Q: The target is a DUF1330 domain-containing protein from Pseudomonadota, and the binder is a 126-residue nanobody.

Target sequence: MNNPALFVAEFEISDAEGMTPYLTQIGATLEPFGGRLVSLDHNVVSLEGDTVKGGMAVIAFDDMEKAQAWYHSAAYQAIIPIRQKAARTRAYIIDGLAQ

Starting binder: EVQLLESGGGEVQPGGSLRLSCAASGFSFSLSILSWYRQAPGKQREWVSTIFPGGGAYYAESVKGRFTISRDNAKNTLYLQMSSLRAEDTAVYYCAAIDLGPLLSPGGRGEGYEYWGQGTLVTVKP

Here is the predicted structure of the unmutated complex.
Amino acid sequence: MNNPALFVAEFEISDAEGMTPYLTQIGATLEPFGGRLVSLDHNVVSLEGDTVKGGMAVIAFDDMEKAQAWYHSAAYQAIIPIRQKAARTRAYIIDGLAQ
Amino acid sequence: EVQLLESGGGEVQPGGSLRLSCAASGFSFSLSILSWYRQAPGKQREWVSTIFPGGGAYYAESVKGRFTISRDNAKNTLYLQMSSLRAEDTAVYYCAAIDLGPLLSPGGRGEGYEYWGQGTLVTVKP
Repeated sequence: MNNPALFVAEFEISDAEGMTPYLTQIGATLEPFGGRLVSLDHNVVSLEGDTVKGGMAVIAFDDMEKAQAWYHSAAYQAIIPIRQKAARTRAYIIDGLAQ
Repeated sequence: EVQLLESGGGEVQPGGSLRLSCAASGFSFSLSILSWYRQAPGKQREWVSTIFPGGGAYYAESVKGRFTISRDNAKNTLYLQMSSLRAEDTAVYYCAAIDLGPLLSPGGRGEGYEYWGQGTLVTVKP
């Protein structure tokens, strides 16, 4: 039984127009790896610790191998510079529990 | 069938106001990143504003404080409220959508997610 994996990104967009090519292309990079968008939110409710200054995205994968393969894929790596130029990002992948 | 249909354009005096609408169908409107663009005669199309499905509205510097983007998910309609209009705002205004709905399904499709309307003309008199 595979443990799901979640790609989590905190992002602060400085150039909304410049993000468009990334937003248009990311779906195609996710499809071969079964990635699915769980949440995309700019109204994060901060409860404890440092405040999230912008938005958050959560993308689920069937397992950690799929999530990491997507992140390091040629297709996704090619569009990372677009995102990094237009936004500050703190991103990580967490392993889920068996469902 | 995907449709984006702009309306609300017309002639207005400087300092006036207009509200543009973009009626949408055939895609996951509530899960879409929605934008307004404009193209003045003889110029490149330029970005005006974007609104995300989870909130977050962004504006070009030239329209900040004068234009407001909003969405009504119940009516599948995107709006642009324009005030303090200037001659420089004269353009054909287009709505555009990036549909994120396919990303919510396991094994979602990677086909094109971007859709465009045909435009509505706004003329601000000299």

Where is the site?

A: It spans the target's helical stretch from A16 to E31, strand residues including I13, L37 and L40, and the loop at H42 and N43. Numbering is sequential along each chain, with no antibody scheme. All structures and binding outcomes here are computed predictions, not measurements. Each trial modifies the best design so far, called the reference, and only improvements carry forward.

Q: In the binder's CDR3, E114 grazes target T24. How would you classify the effect of E to N at position 114 on binding?

A: Predicted to be about unchanged. N114 rests more fully against T24, but neither that nor losing the negative charge seems to matter.

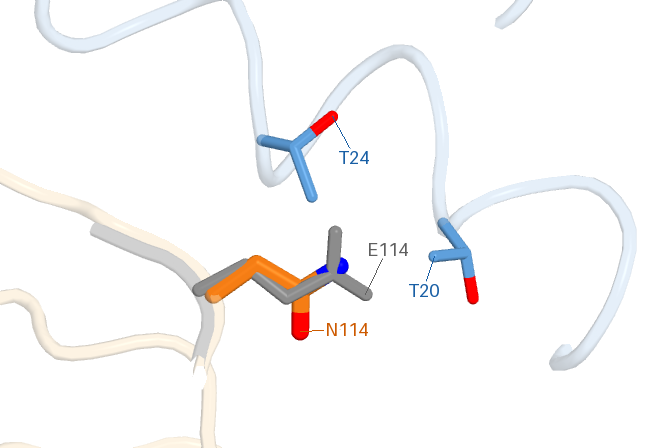
E to N at position 114 near target T20 and T24, with the old side chain gray, the new one orange and target residues blue. Only one of the repeated predictions is pictured each time, with dashes for its possible hydrogen bonds; the description keeps to bonds found in a majority of the models.

Q: I33 in CDR1 lies against target L23. Would you expect I to V at position 33 to help the binder engage?

A: Yes, it should help, and this becomes the reference. V33 keeps the L23 contact, while binder I98 gains one with target T20. Trimming one carbon may let the neighboring hydrophobic side chains settle more closely.

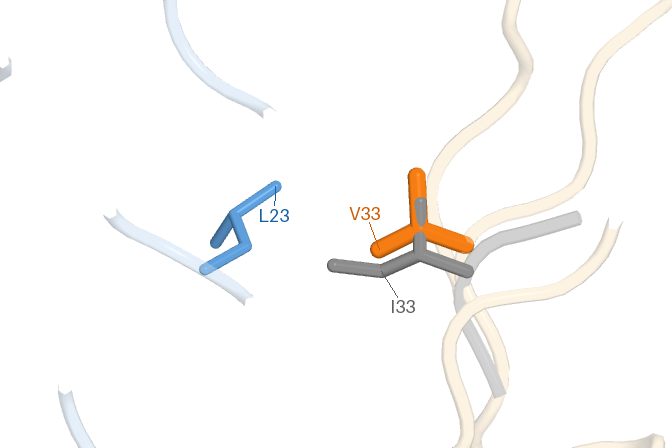
I to V at position 33, beside target L23.

Q: F52 in CDR2 contacts target I13, L23 and H42, and R109 in CDR3 contacts target A28 and E31. Is F to A at position 52, with R to I at position 109, a gain or a loss?

A: A large predicted loss. A52 reaches only H42, and I109 has no lasting contact. Removing the ring probably leaves a hydrophobic gap, though either replacement could contribute.

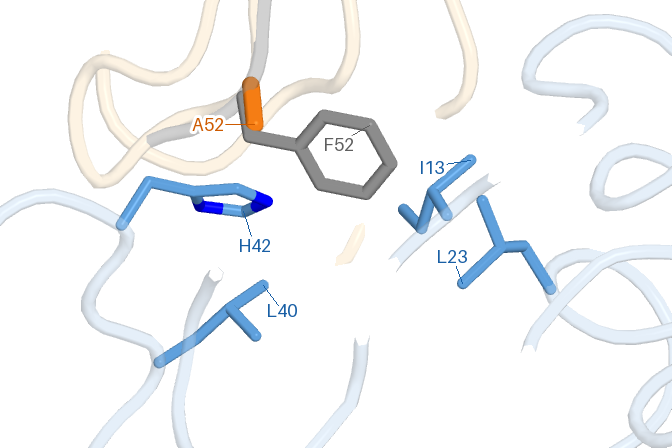
F to A at position 52, with target I13, L23, L40 and H42.

Q: I98 in CDR3 sits against target T20, L23 and T24. Is I to H at position 98 harmful or helpful?

A: Very harmful, by the prediction. H98 touches and hydrogen-bonds to T24 but leaves T20 and L23, and binder Y58 loses its hydrogen bond to target H42. A polar ring seems a poor substitute for aliphatic packing on this helix.

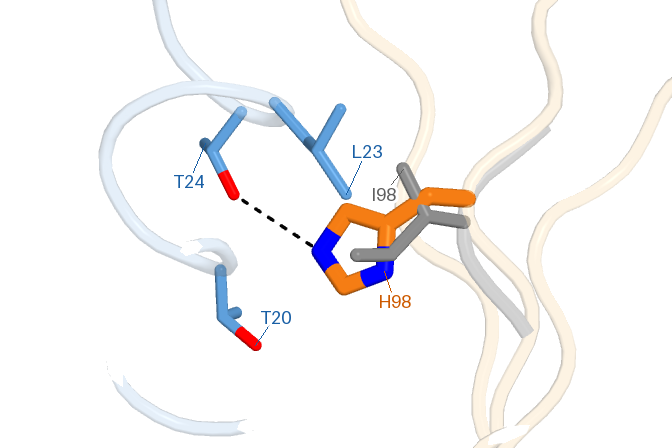
I to H at position 98, with target T20, L23 and T24.

Q: G56 in CDR2 just brushes target H42. I only have budget for improvements. Does G to R at position 56 qualify?

A: It doesn't; predicted binding is flat. R56 leans on H42, while binder P53 loses target L40, so the changes may offset each other.

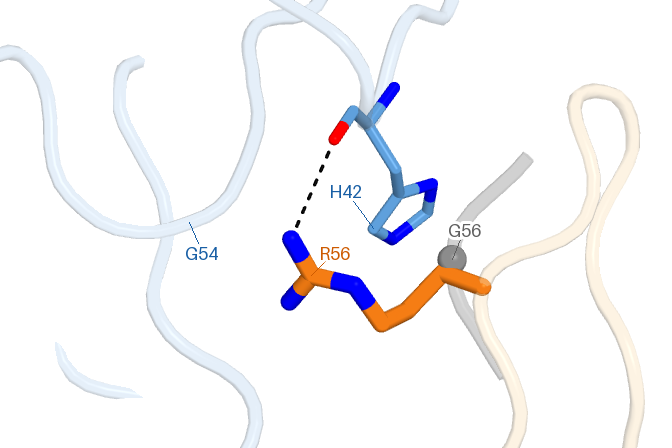
G to R at position 56, with the target's H42 and G54.

Q: Binder G54 in CDR2 hydrogen-bonds through its backbone to target N43, and S105 in CDR3 has no stable contact. Does G to A at position 54, with S to R at position 105, leave binding increased, decreased or unchanged?

A: Increased in the prediction, so both enter the reference. A54 keeps the N43 bond, touches target D41 and forms a backbone-to-backbone hydrogen bond with target H42. Binder F52 picks up target L40, while R105 only skims target R36. Alanine may steady the loop, being less flexible than glycine, but this trial cannot separate the two replacements.

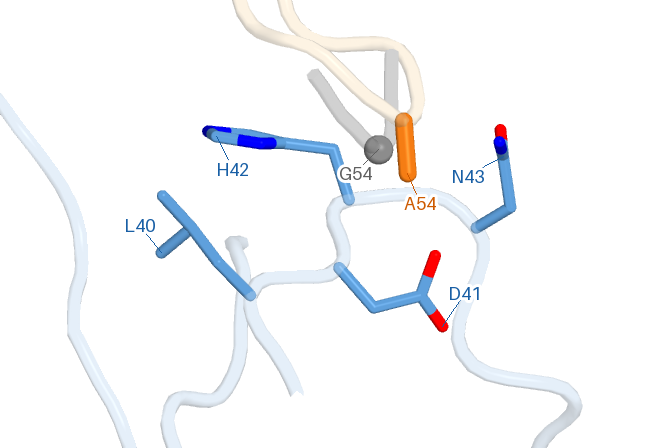
G to A at position 54, with target L40, D41, H42 and N43.

Q: A54 now meets target D41, H42 and N43, while G56 grazes H42. Should A to G at position 54, with G to A at position 56, help engagement?

A: No, the pair is expected to hinder it. Binder G54 retains only the N43 bond, and A56 rests on H42. Binder F52 loses target L40 and Y58 its H42 hydrogen bond, although binder L103 and E114 gain packing on target L37 and T24, respectively. A methyl at 56 apparently cannot stand in for one at 54.

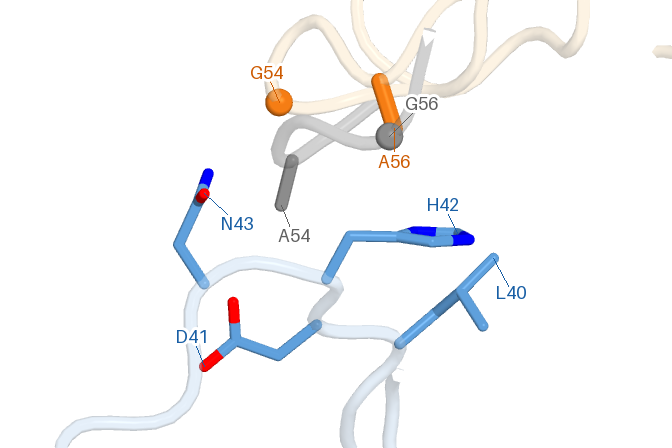
A to G at position 54 and G to A at position 56, with target L40 through N43.

Q: Y113 in CDR3 has no persistent target contact in the reference. In your view, is Y to K at position 113 a gain or a loss?

A: A predicted gain, and K113 joins the reference. It lightly touches target T24. Binder R109 gains target G27, while binder G110 loses a backbone hydrogen bond with target A28. The loop may be resettling, but these contacts don't clearly explain the improvement.

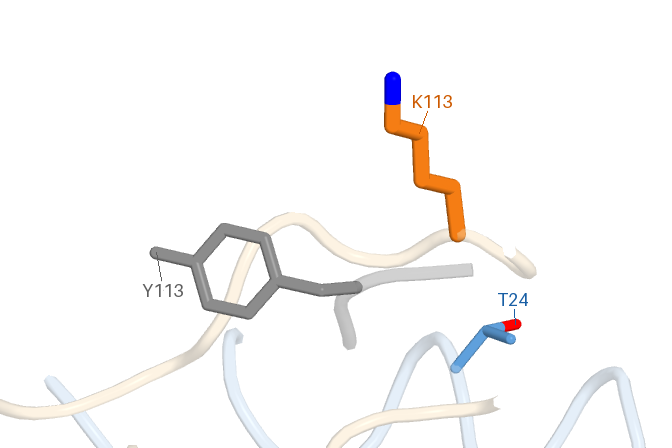
Y to K at position 113 near target T24, with the old binder overlaid on the new pose.

Q: G56 still only brushes target H42. Is G to Q at position 56 harmful or helpful?

A: Harmful, as modelled. Q56 presses on H42, but binder F52 loses target L40, and A54 loses target D41 and its backbone bond with H42. Glutamine seems to make its contact at its neighbors' expense.

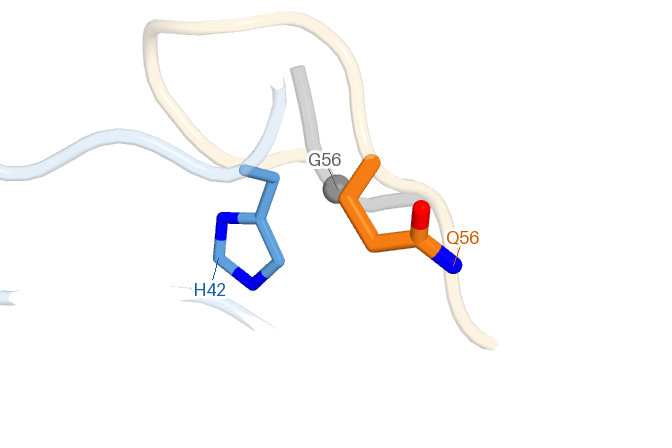
G to Q at position 56, beside target H42.

Q: R105 skims target G35 and R36. Does R to S at position 105 earn a place in my budget?

A: It doesn't; computed binding is about level, so R105 stays. S105 skims the same residues. This suggests that A54 supplies the benefit in the trial that introduces it alongside R105.

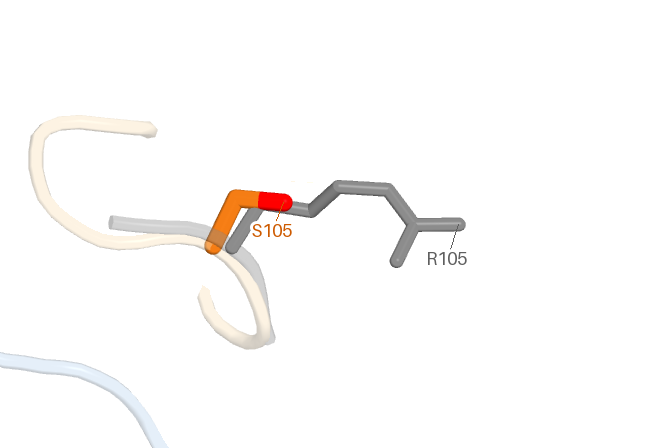
R to S at position 105, with no target residue close enough to draw.

Q: Y58 in CDR2 lies against target I13, A16 and H42 and hydrogen-bonds to H42. How would you classify binding after Y to I at position 58?

A: Predicted to decrease. I58 keeps I13 and H42 but loses A16 and the hydrogen bond. Binder V33, W47 and F52 lose target L23, E17 and I13, respectively. Target E17 instead touches binder Y37 and forms a salt bridge with binder R45, and F52 reaches target F11. Tyrosine's ring and hydroxyl probably help seat the whole interface.

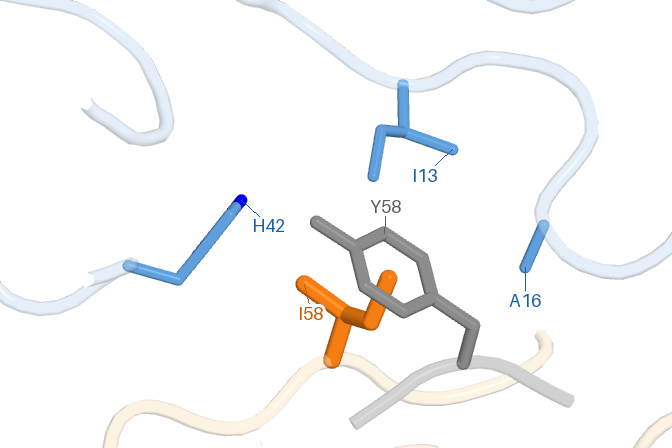
Y to I at position 58, with target I13, A16 and H42.

Q: In CDR3, R105 grazes target G35 and R36, and P106 rests on R36. Would you expect R to W at position 105, with P to E at position 106, to help?

A: No, the pair should hinder engagement. Neither new residue holds a contact, and binder R109 loses target G27. Glutamate finds no salt bridge with R36. Losing proline's rigidity may loosen the loop, though the bulky tryptophan could also be responsible.

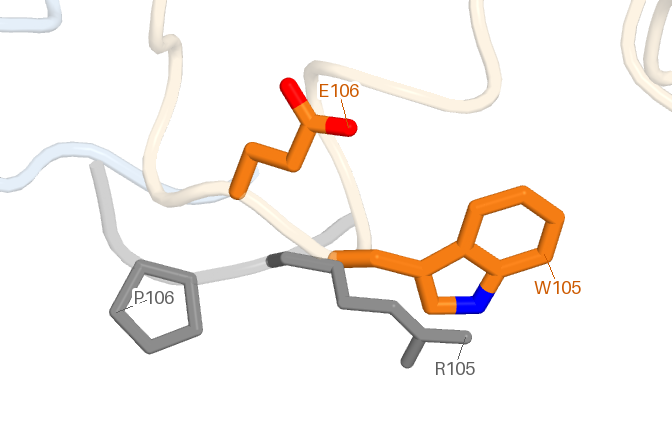
R to W at position 105 and P to E at position 106, with the old binder overlaid on the new pose and no target residue close enough to draw.

Q: Also in CDR3, L100 contacts target L37, and G107 brushes target E31. Is L to W at position 100, with G to Y at position 107, a gain or a loss?

A: A large loss in the prediction. W100 contacts target L23, I26, L37 and L40 and hydrogen-bonds to the L23 backbone, and binder P53 gains L40. However, Y107 has no stable partner, and binder I98, P106 and R109 lose target T20, R36 and G27, respectively. Either large ring might distort CDR3, outweighing the added contacts.

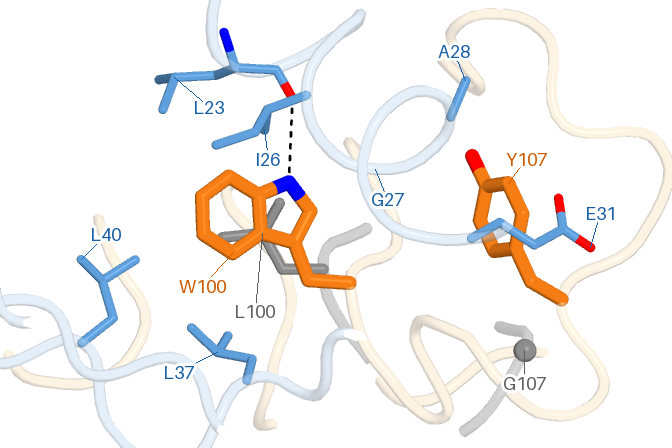
L to W at position 100 and G to Y at position 107, with target residues including L23, I26, E31, L37 and L40.

Q: F52 sits among target I13, L23, L40 and H42. Is F to R at position 52 harmful or helpful?

A: Predicted to be very harmful. The variant cannot be placed reliably on the target, so its contacts are uncertain. Burying a charge in this largely hydrophobic patch is probably costly.

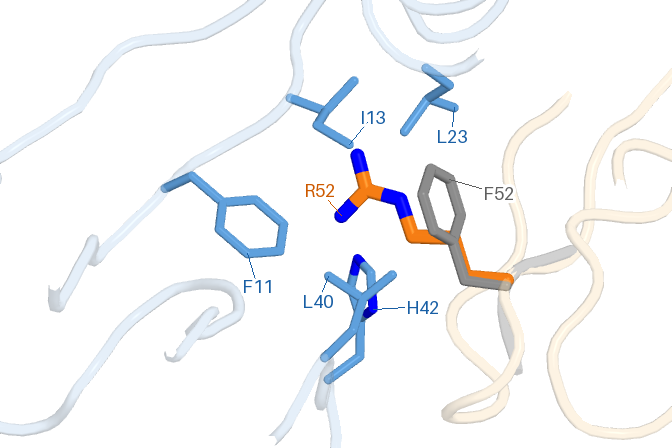
F to R at position 52, overlaid on the earlier design's pose, with target F11, I13, L23, L40 and H42.

Q: Given G56's glancing contact with target H42, does G to D at position 56 qualify for my budget?

A: It doesn't; predicted binding falls sharply. D56 meets H42, but binder A54 and Y58 lose their hydrogen bonds to it, and F52 loses target L40. With arginine tolerated and glutamine less damaging, size alone cannot explain this. Negative charge may be unwelcome, perhaps because of target D41.

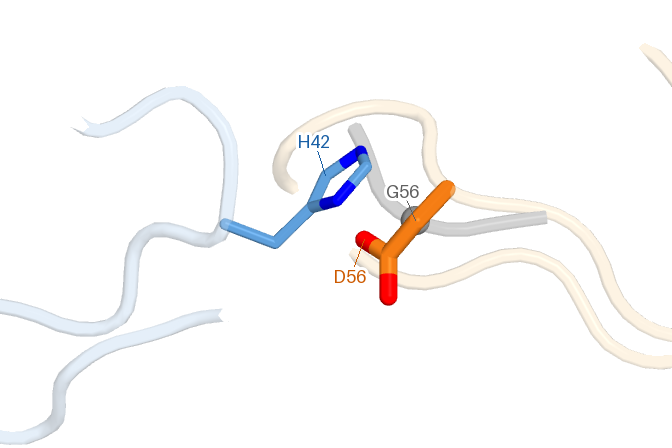
G to D at position 56, beside target H42.

Q: Y58 contacts target I13, A16 and H42, while L103 in CDR3 touches target G27 and shares a backbone hydrogen bond with target L37. How would you classify binding after Y to S at position 58 with L to T at position 103?

A: Greatly decreased in the prediction, and the binder sits differently. S58 touches target G34 and hydrogen-bonds to the target's G35 backbone. T103 moves to target I13, L23 and H42, hydrogen-bonding to H42. Two small polar residues probably cannot hold the original arrangement, though their separate effects are unknown.

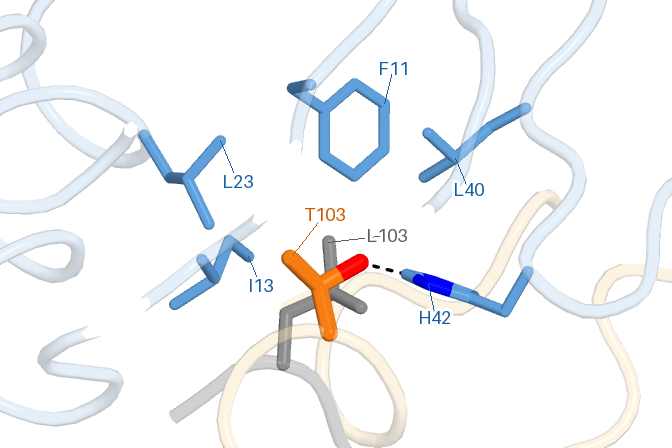
L to T at position 103, with the old binder overlaid on the new pose, near target F11, I13, L23, L40 and H42.

Q: L104 in CDR3 lies against target L37. Would you expect L to M at position 104 to help?

A: No, modelled engagement seems unaffected, so L104 stays. M104 also rests on L37, suggesting that a similarly sized hydrophobic side chain does the same job.

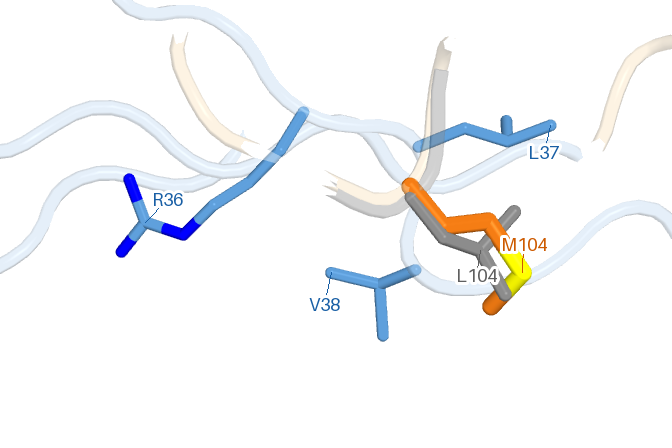
L to M at position 104, with target R36, L37 and V38.

Q: Y58 covers target I13, A16 and H42, with a hydrogen bond to H42. Is Y to H at position 58 harmful or helpful?

A: Very harmful, as computed. H58 keeps I13 and A16 but loses H42 entirely. Binder A54 loses its H42 backbone bond and R109 loses target G27, although P53 gains target L40. The shorter side chain apparently cannot span this patch as tyrosine does.

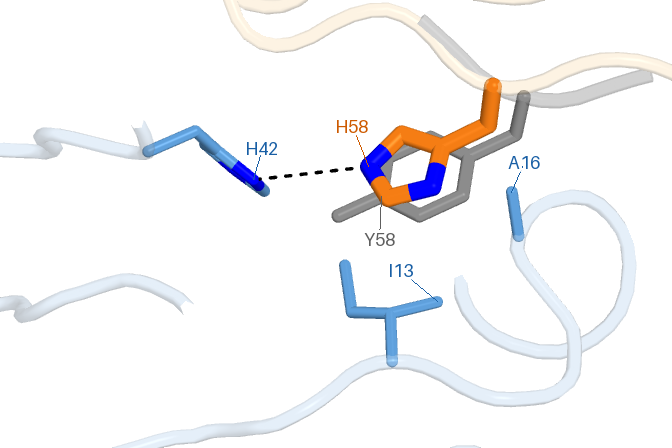
Y to H at position 58, with target I13, A16 and H42.

Q: Which design ranks highest overall?

A: The one carrying I to V at position 33, G to A at position 54, S to R at position 105 and Y to K at position 113. It is predicted to bind far better than the start, with a confidently modelled interface.

Its sequence: EVQLLESGGGEVQPGGSLRLSCAASGFSFSLSVLSWYRQAPGKQREWVSTIFPAGGAYYAESVKGRFTISRDNAKNTLYLQMSSLRAEDTAVYYCAAIDLGPLLRPGGRGEGKEYWGQGTLVTVKP

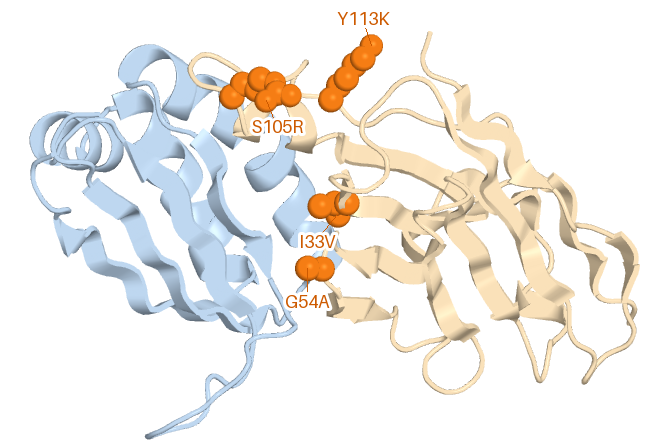
The final complex, with the target pale blue, the binder pale orange and side chains that differ from the start as orange spheres.

Q: What does this target want from a binder?

A: The predictions favor two aromatic residues in CDR2: F52 against target I13, L23, L40 and H42, and Y58 spanning target I13 and A16 while hydrogen-bonding to H42. Nearby, they favor a small A54 whose backbone bonds to target H42 and N43.

Along the target's helical stretch, they favor compact aliphatic side chains, binder V33 and I98, with framework W47 covering target A16 and E17. In CDR3, L100, L103 and L104 gather around target L37, with methionine acceptable at 104, while P106 meets target R36 and R109 meets target G27, A28 and E31. Positions 100, 103, 106 and 109 change only in paired replacements, so their individual needs are less certain. Lysine is preferred to tyrosine at 113 for unclear reasons, and serine or arginine serves at 105.

The predictions argue against charge at binder position 52, histidine at 98, shorter side chains at 58, glutamine or aspartate at 56, and bulky rings at 100 and 107 together. Extra contacts at one position tend not to pay when they displace existing ones elsewhere.